# Reading the Interface of a Minibinder for a DUF3574 Protein

A phenylalanine in a loop marks this site on a DUF3574 domain-containing protein from Pseudomonadota, with strands and a helix nearby. An 86-residue minibinder meets the site with two helices.

Target sequence: MPKHHLVQLLLPLFDGTGAAVPKAAFDDVRETLVARFGGLTAYSQSPARGLWKDEDRSTDEPVKDVIVVYEVMVEDLDPQWWAAYRQALAQSFGQKELVVRALGIQPL

Starting binder sequence: MEMSEEEREMLEYIMERFLANLERDMDKADSPEEMREIYEEGMEQAKGIFDLLAEEDGVNYEYYRVLEELLESLEEIYEEYLEEFQ

All structures and binding effects here are model predictions, not experimental findings. Each design is made from, and compared with, the parent sequence, meaning the best binder up to that point. Mutations are always in the binder, and they come in pairs, so assigning credit takes care.

## The edges of the site

What does Y13Q+D57N do? Binder Y13 lies against target P47, K64, D65 and V66, while binder D57 hydrogen-bonds to target S44.

Result: The calculation shows no real preference, and the parent stays. Q13 retains only target P47, and N57 preserves the bond to S44. The ring's other contacts seem dispensable in this setting.

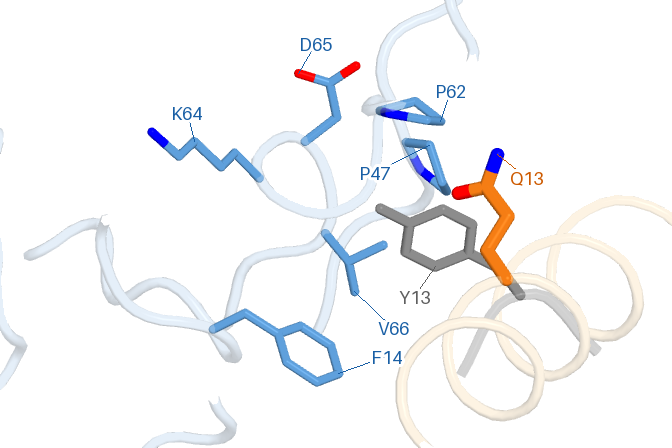
Y13Q near target P47, K64, D65 and V66, with the old side chain in gray, the new one in orange and target residues in blue. In every panel, a dashed line is a polar contact in that particular model; some don't hold up in repeat predictions, and the text doesn't count them.

How does E6H+D57T fare? Binder E6 makes a backbone hydrogen bond with target S46, and D57 bonds to target S44.

Result: It scores level with the parent, which is retained. H6 bonds to and rests against target S46, while T57 has no lasting contact. Either the S44 bond matters little or the histidine offsets its loss.

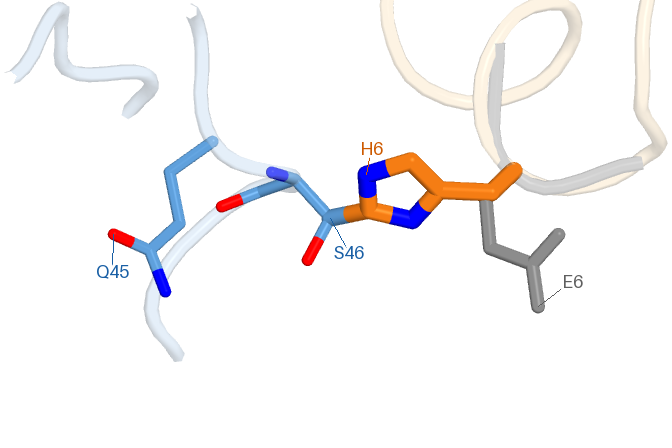
E6H beside target Q45 and S46.

What follows from R17F+G48Q? Binder R17 touches target F14, bonds to the G18 backbone and forms a salt bridge with D65. Binder G48 just grazes target K23.

Result: The pair is predicted to impair binding greatly. F17 keeps only target F14, and Q48 brushes target P22 and K23. Binder D51 also loses target K23. Lost polar contacts or added bulk at 48 could be responsible.

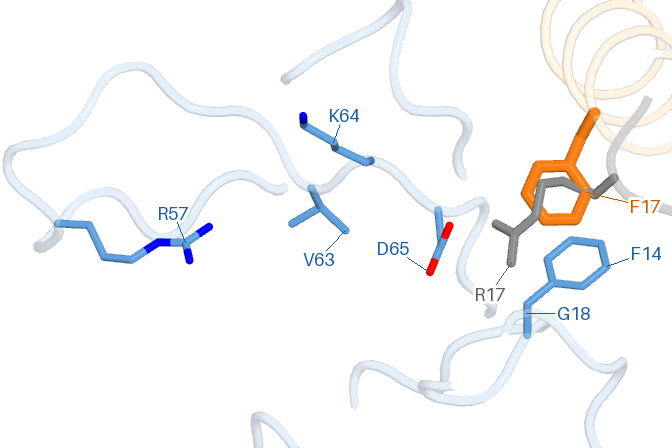
R17F with target F14, G18 and D65.

## The strand surface and its neighbors

How does L19R+E56A compare? Binder L19 makes no consistent target contact. Binder E56 forms a salt bridge with target R30, bonds to Y70 and touches A42 and V68.

Result: This design scores above the parent and replaces it. A56 sits against target A42 and Y43, while R19 stays out of contact. Binder L52 now reaches target V68, and D57 gains a bond to the S44 backbone. A small nonpolar residue may let the helix settle onto the strands, though R19 could contribute indirectly.

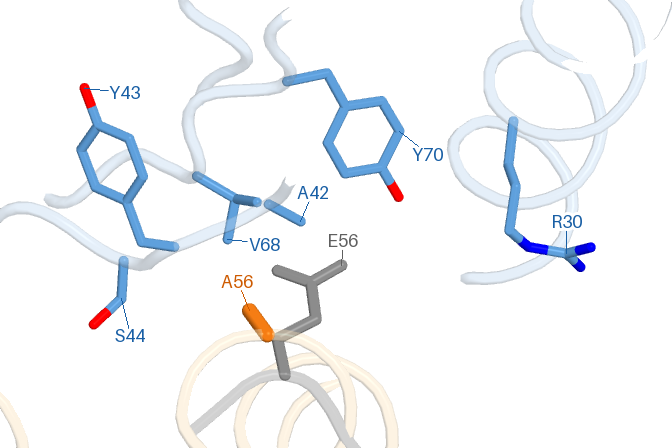
E56A among target R30, A42, Y43, V68 and Y70.

What happens with I14V+A56V? Binder I14 contacts target L13, F14 and V66, and A56 contacts target A42 and Y43.

Result: The mutations are predicted to improve binding, and both enter the parent sequence. V14 keeps only target V66, while V56 adds target V68. Binder L52 gains target K23, and L53 gains target L13. Valine plausibly fills the strand surface better than alanine, but neither mutation is tested alone.

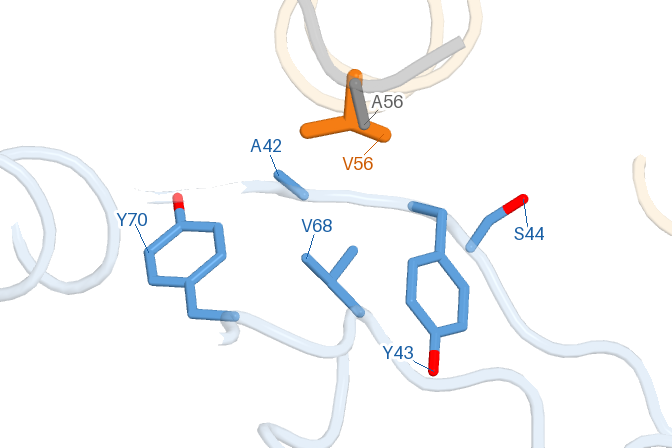
A56V against target A42, Y43 and V68.

What is the effect of F18H+R24P? Binder F18 rests on target F14 and A20, and R24 bonds to the target T17 backbone.

Result: The calculation disfavors it. H18 holds only target F14, P24 makes no lasting contact, and binder I49 moves from target L13 to F14 and A20. Histidine is less hydrophobic than phenylalanine, and proline can disrupt a helix, so either may be costly.

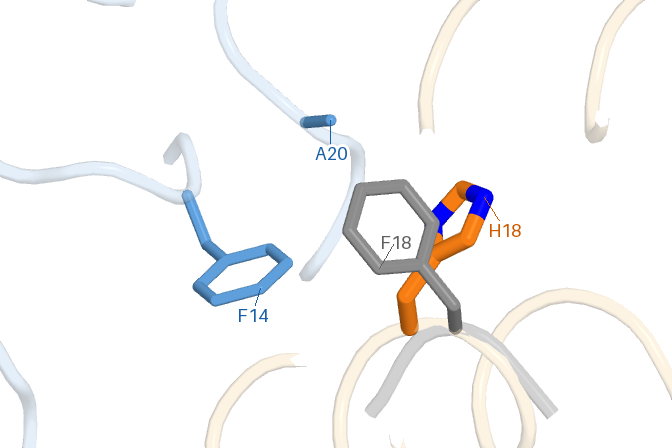
F18H next to target F14 and A20.

Where does L52A+V56E land? Binder L52 spans target K23, F26 and V68, and V56 covers target A42, Y43 and V68.

Result: It scores far below the parent. A52 reaches only target F26, and E56 does not recover the contacts it had at the start. Binder E55 loses its salt bridge to target K23. Both mutations remove nonpolar packing around target V68, a likely cause.

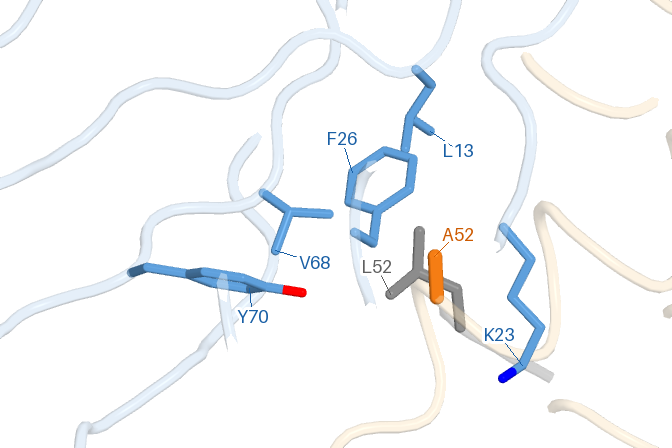
L52A with target K23, F26 and V68.

What about V14Y+L52V? Binder V14 touches target V66, while L52 touches target K23, F26 and V68.

Result: This pair is strongly disfavored by the calculation. Y14 adds target L13 and F14, but binder Y13 loses V66, and V52 falls short of target V68. The ring may crowd its neighbor, or position 52 may need leucine's reach.

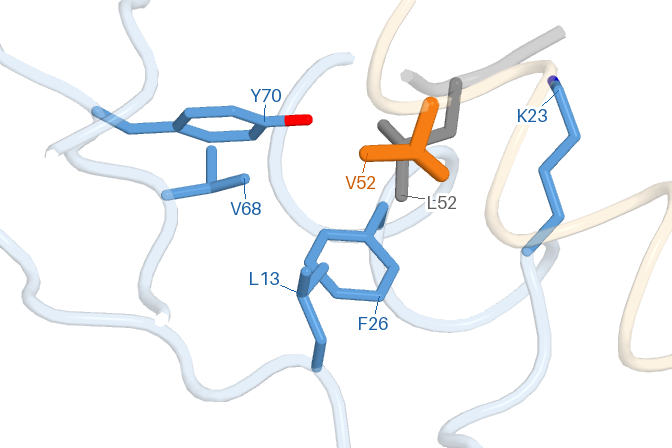
L52V with target K23, F26 and V68.

## Around the target's D65 and nearby loops

How does R17D+D57Q perform? Binder R17 contacts target F14 and pairs with D65. Binder D57 bonds to target S44, including its backbone.

Result: Predicted binding is essentially unchanged, so the parent stands. D17 still touches target F14 but puts a negative charge near D65, and Q57 keeps a bond to S44. The salt bridge appears expendable, although a new bond from binder Q45 to the target A20 backbone may compensate.

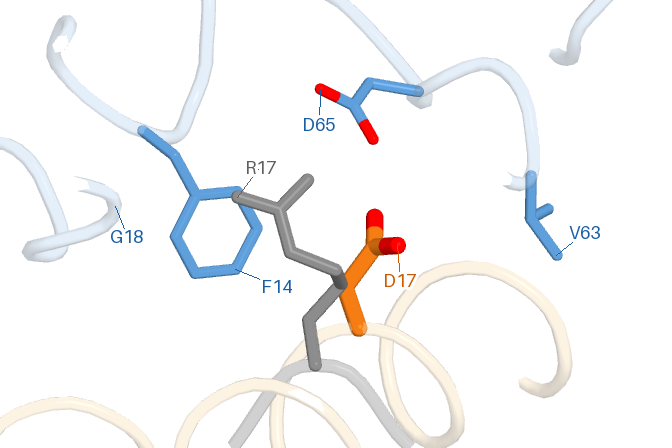
R17D near target F14 and D65.

What does V14E+D57Q bring? Binder V14 lies against target V66, and D57 bonds to target S44.

Result: The design falls far below the parent. E14 touches target V66 and bonds to its backbone, but sits near the like charge of D65. Binder Y13 loses its bond to D65 and its contact with V66. Q57 still bonds to target S44 and was tolerated in the previous design, so the acid at 14 is the likelier cause.

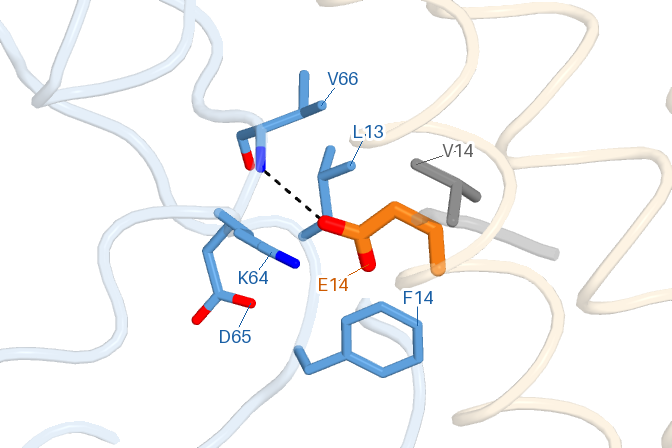
V14E beside target D65 and V66.

How does the calculation treat R17K+D51L? Binder R17 meets target F14 and D65, and D51 leans on target K23.

Result: It scores about the same, and neither mutation is kept. K17 retains target F14 without the salt bridge, and L51 retains target K23. As both lysine and aspartate are tolerated at 17, charge there seems unimportant.

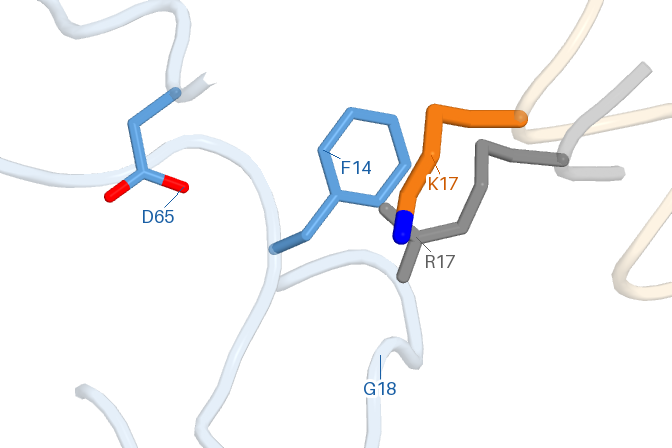
R17K with target F14 and D65.

What comes of N21G+Q45F? Binder N21 bonds to the target G18 backbone, and binder Q45 touches target A20.

Result: Predicted binding holds steady, leaving the parent in place. G21 gives up its contact, while F45 covers target A20 and P22. These changes may cancel, or both may be minor.

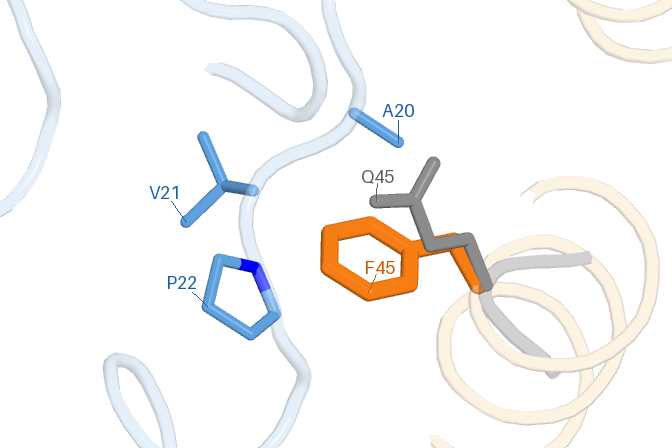
Q45F alongside target A20, V21 and P22.

## Around the target's L13 and F14

What does L53E+E55N do? Binder L53 contacts target L13. Binder E55 forms a salt bridge with target K23 but lies near the acidic D27.

Result: A large impairment of binding is predicted, and the binder shifts on the target. E53 now meets target Q45, N55 meets target Y43, and the bridge from binder R17 to target D65 breaks. Replacing a hydrophobic contact with a charge may unseat the helix, though the lost K23 bridge could also matter.

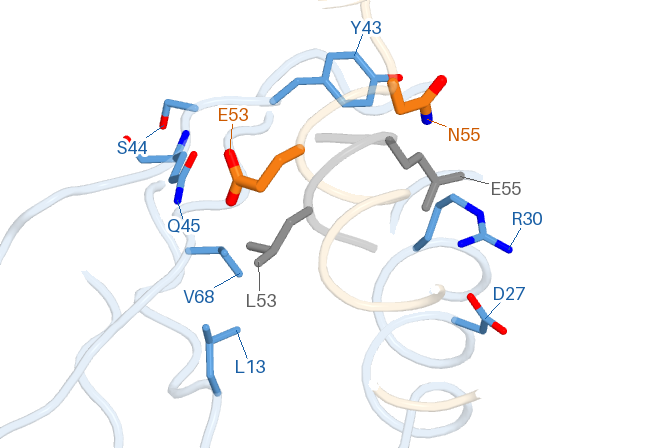
L53E+E55N with target L13, D27, Y43 and Q45.

How does E6I+F18W fare? In this parent, binder E6 has no persistent contact, while F18 lies on target F14 and A20.

Result: The calculation heavily disfavors the pair. I6 only skims target S46, W18 only skims target F14, and binder I49 loses target L13. Tryptophan may be too large for the space that phenylalanine fills.

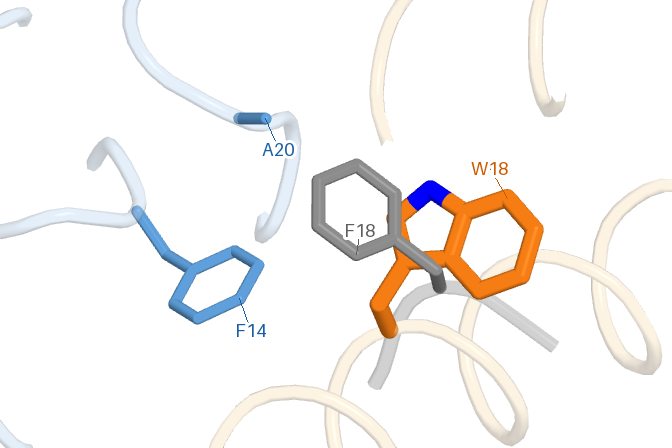
F18W near target F14 and A20.

What follows from F18Q+I49V? Binder F18 contacts target F14 and A20, and I49 contacts target L13.

Result: It scores below the parent. Q18 and V49 both make only glancing contact with those partners. Thinner hydrophobic packing is the probable reason, with the share of each mutation unknown.

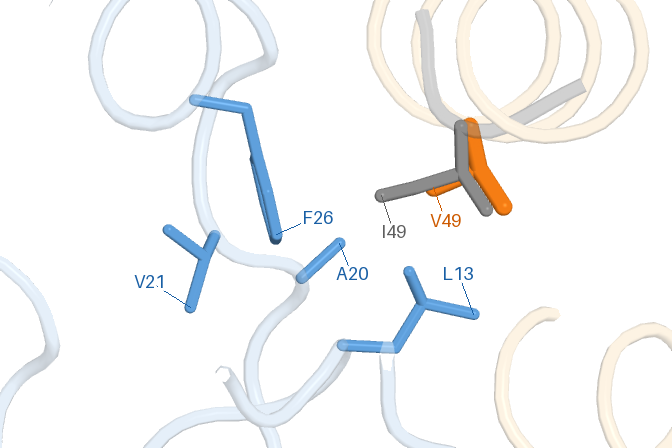
I49V with target L13, A20, V21 and F26.

How does G48R+L53I compare? Binder G48 sits at the fringe of target K23, and L53 rests against target L13.

Result: The mutations are predicted to impair binding severely. R48 scarcely meets target K23, I53 loosens its hold on target L13, and binder L52 loses target V68. Isoleucine's earlier branch may fit poorly, or arginine may be unwelcome beside a lysine.

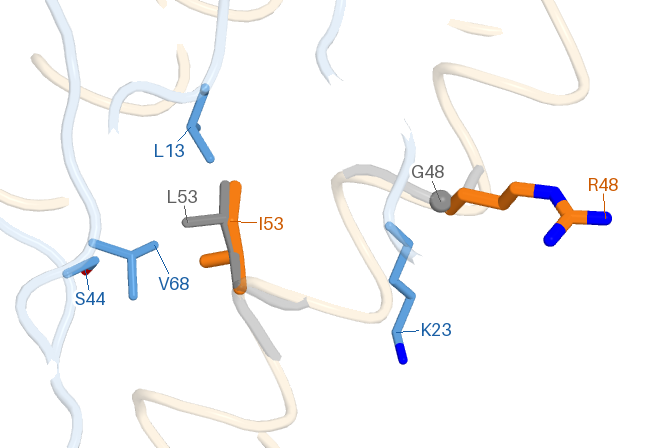
L53I+G48R with target L13, K23, S44 and V68.

## Across both binder helices

What is the effect of G48Y+L52G? Binder G48 lightly touches target K23, while L52 engages target K23, F26 and V68.

Result: This design scores far below the parent. Y48 lies against target K23, but G52 has no stable contact, and binder D51 loses K23. The ring apparently cannot replace leucine's packing, and glycine may also weaken the helix.

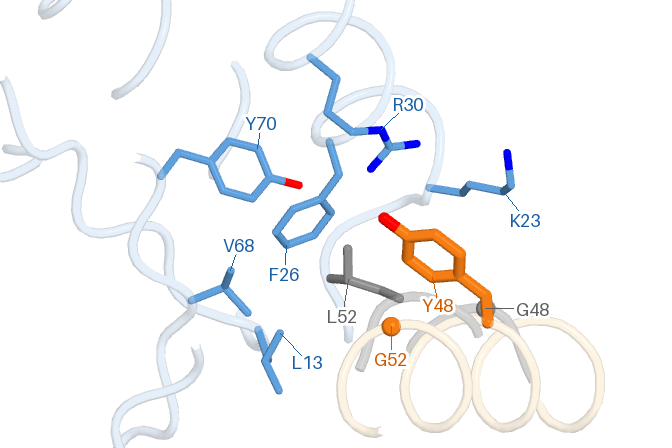
L52G+G48Y among target K23, F26 and V68.

Where does Y13Q+D57L land? Binder Y13 now bonds to target D65 and the K64 backbone and rests on D65 and V66. Binder D57 bonds to target S44.

Result: It is disfavored by the calculation. Q13 just brushes target D65 and V66, and L57 cannot bond to target S44 through its side chain. Y13Q was tolerated with D57N in an earlier parent, so the loss may reflect leucine, weakening both ends together, or the changed parent.

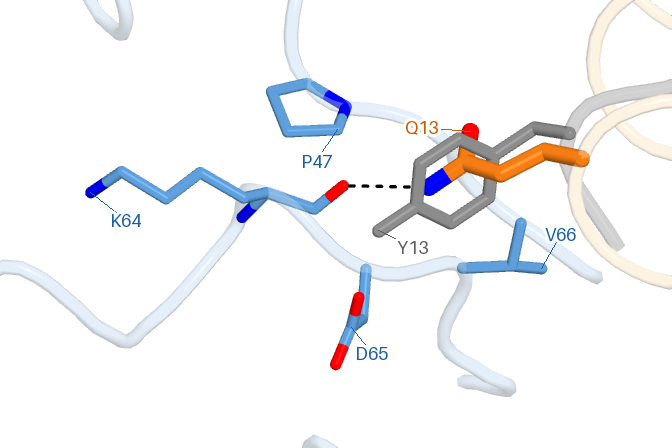
Y13Q near target K64, D65 and V66.

What happens with E6W+V14L? Binder E6 makes no regular contact, and V14 touches target V66.

Result: The design is about even with the parent, which stays. W6 reaches target R49, L14 trades target V66 for F14, and binder L53 loses target L13. Position 14 seems to accept several aliphatic side chains.

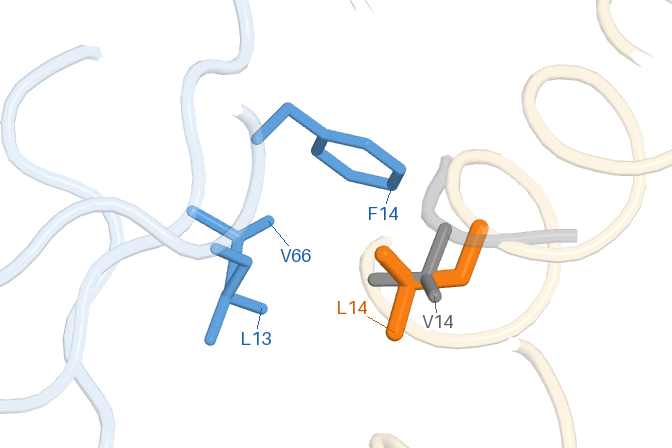
V14L with target L13, F14 and V66.

## What the target wants

The best design comes from L19R+E56A followed by I14V+A56V, a net change of I14V+L19R+E56V. It scores far above the start, and its interface is predicted with confidence.

Final binder sequence: MEMSEEEREMLEYVMERFRANLERDMDKADSPEEMREIYEEGMEQAKGIFDLLAEVDGVNYEYYRVLEELLESLEEIYEEYLEEFQ

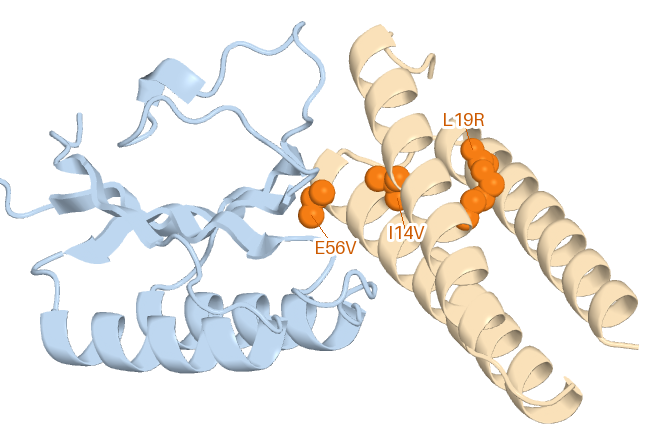
The final complex, with the target in pale blue, the binder in pale orange and side chains that differ from the start as orange spheres.

The predictions favor a closely fitted hydrophobic center, though paired mutations make each assignment an inference. On the binder's second helix, they favor leucine at 52 against target K23, F26 and V68, isoleucine at 49 and leucine at 53 against target L13, and valine at 56 on target A42, Y43 and V68. On the first helix, they favor an aliphatic residue at 14 near target V66 and phenylalanine at 18 against target F14 and A20.

The binder's rim is more forgiving. Positions 6, 17, 21, 45 and 51 each accept some substitution with little predicted change, and 57 accepts several polar residues near target S44. Tyrosine at 13 is worth keeping, on mixed evidence.

The calculation disfavors designs with glutamate at binder position 14, 53 or 56, tyrosine at 14, a shorter side chain at 52, or histidine, glutamine or tryptophan at 18. Every design replacing binder G48 also scores far lower, although each carries another plausible cause. Overall, the predictions favor nonpolar side chains of the right size at the center over extra bulk or salt bridges.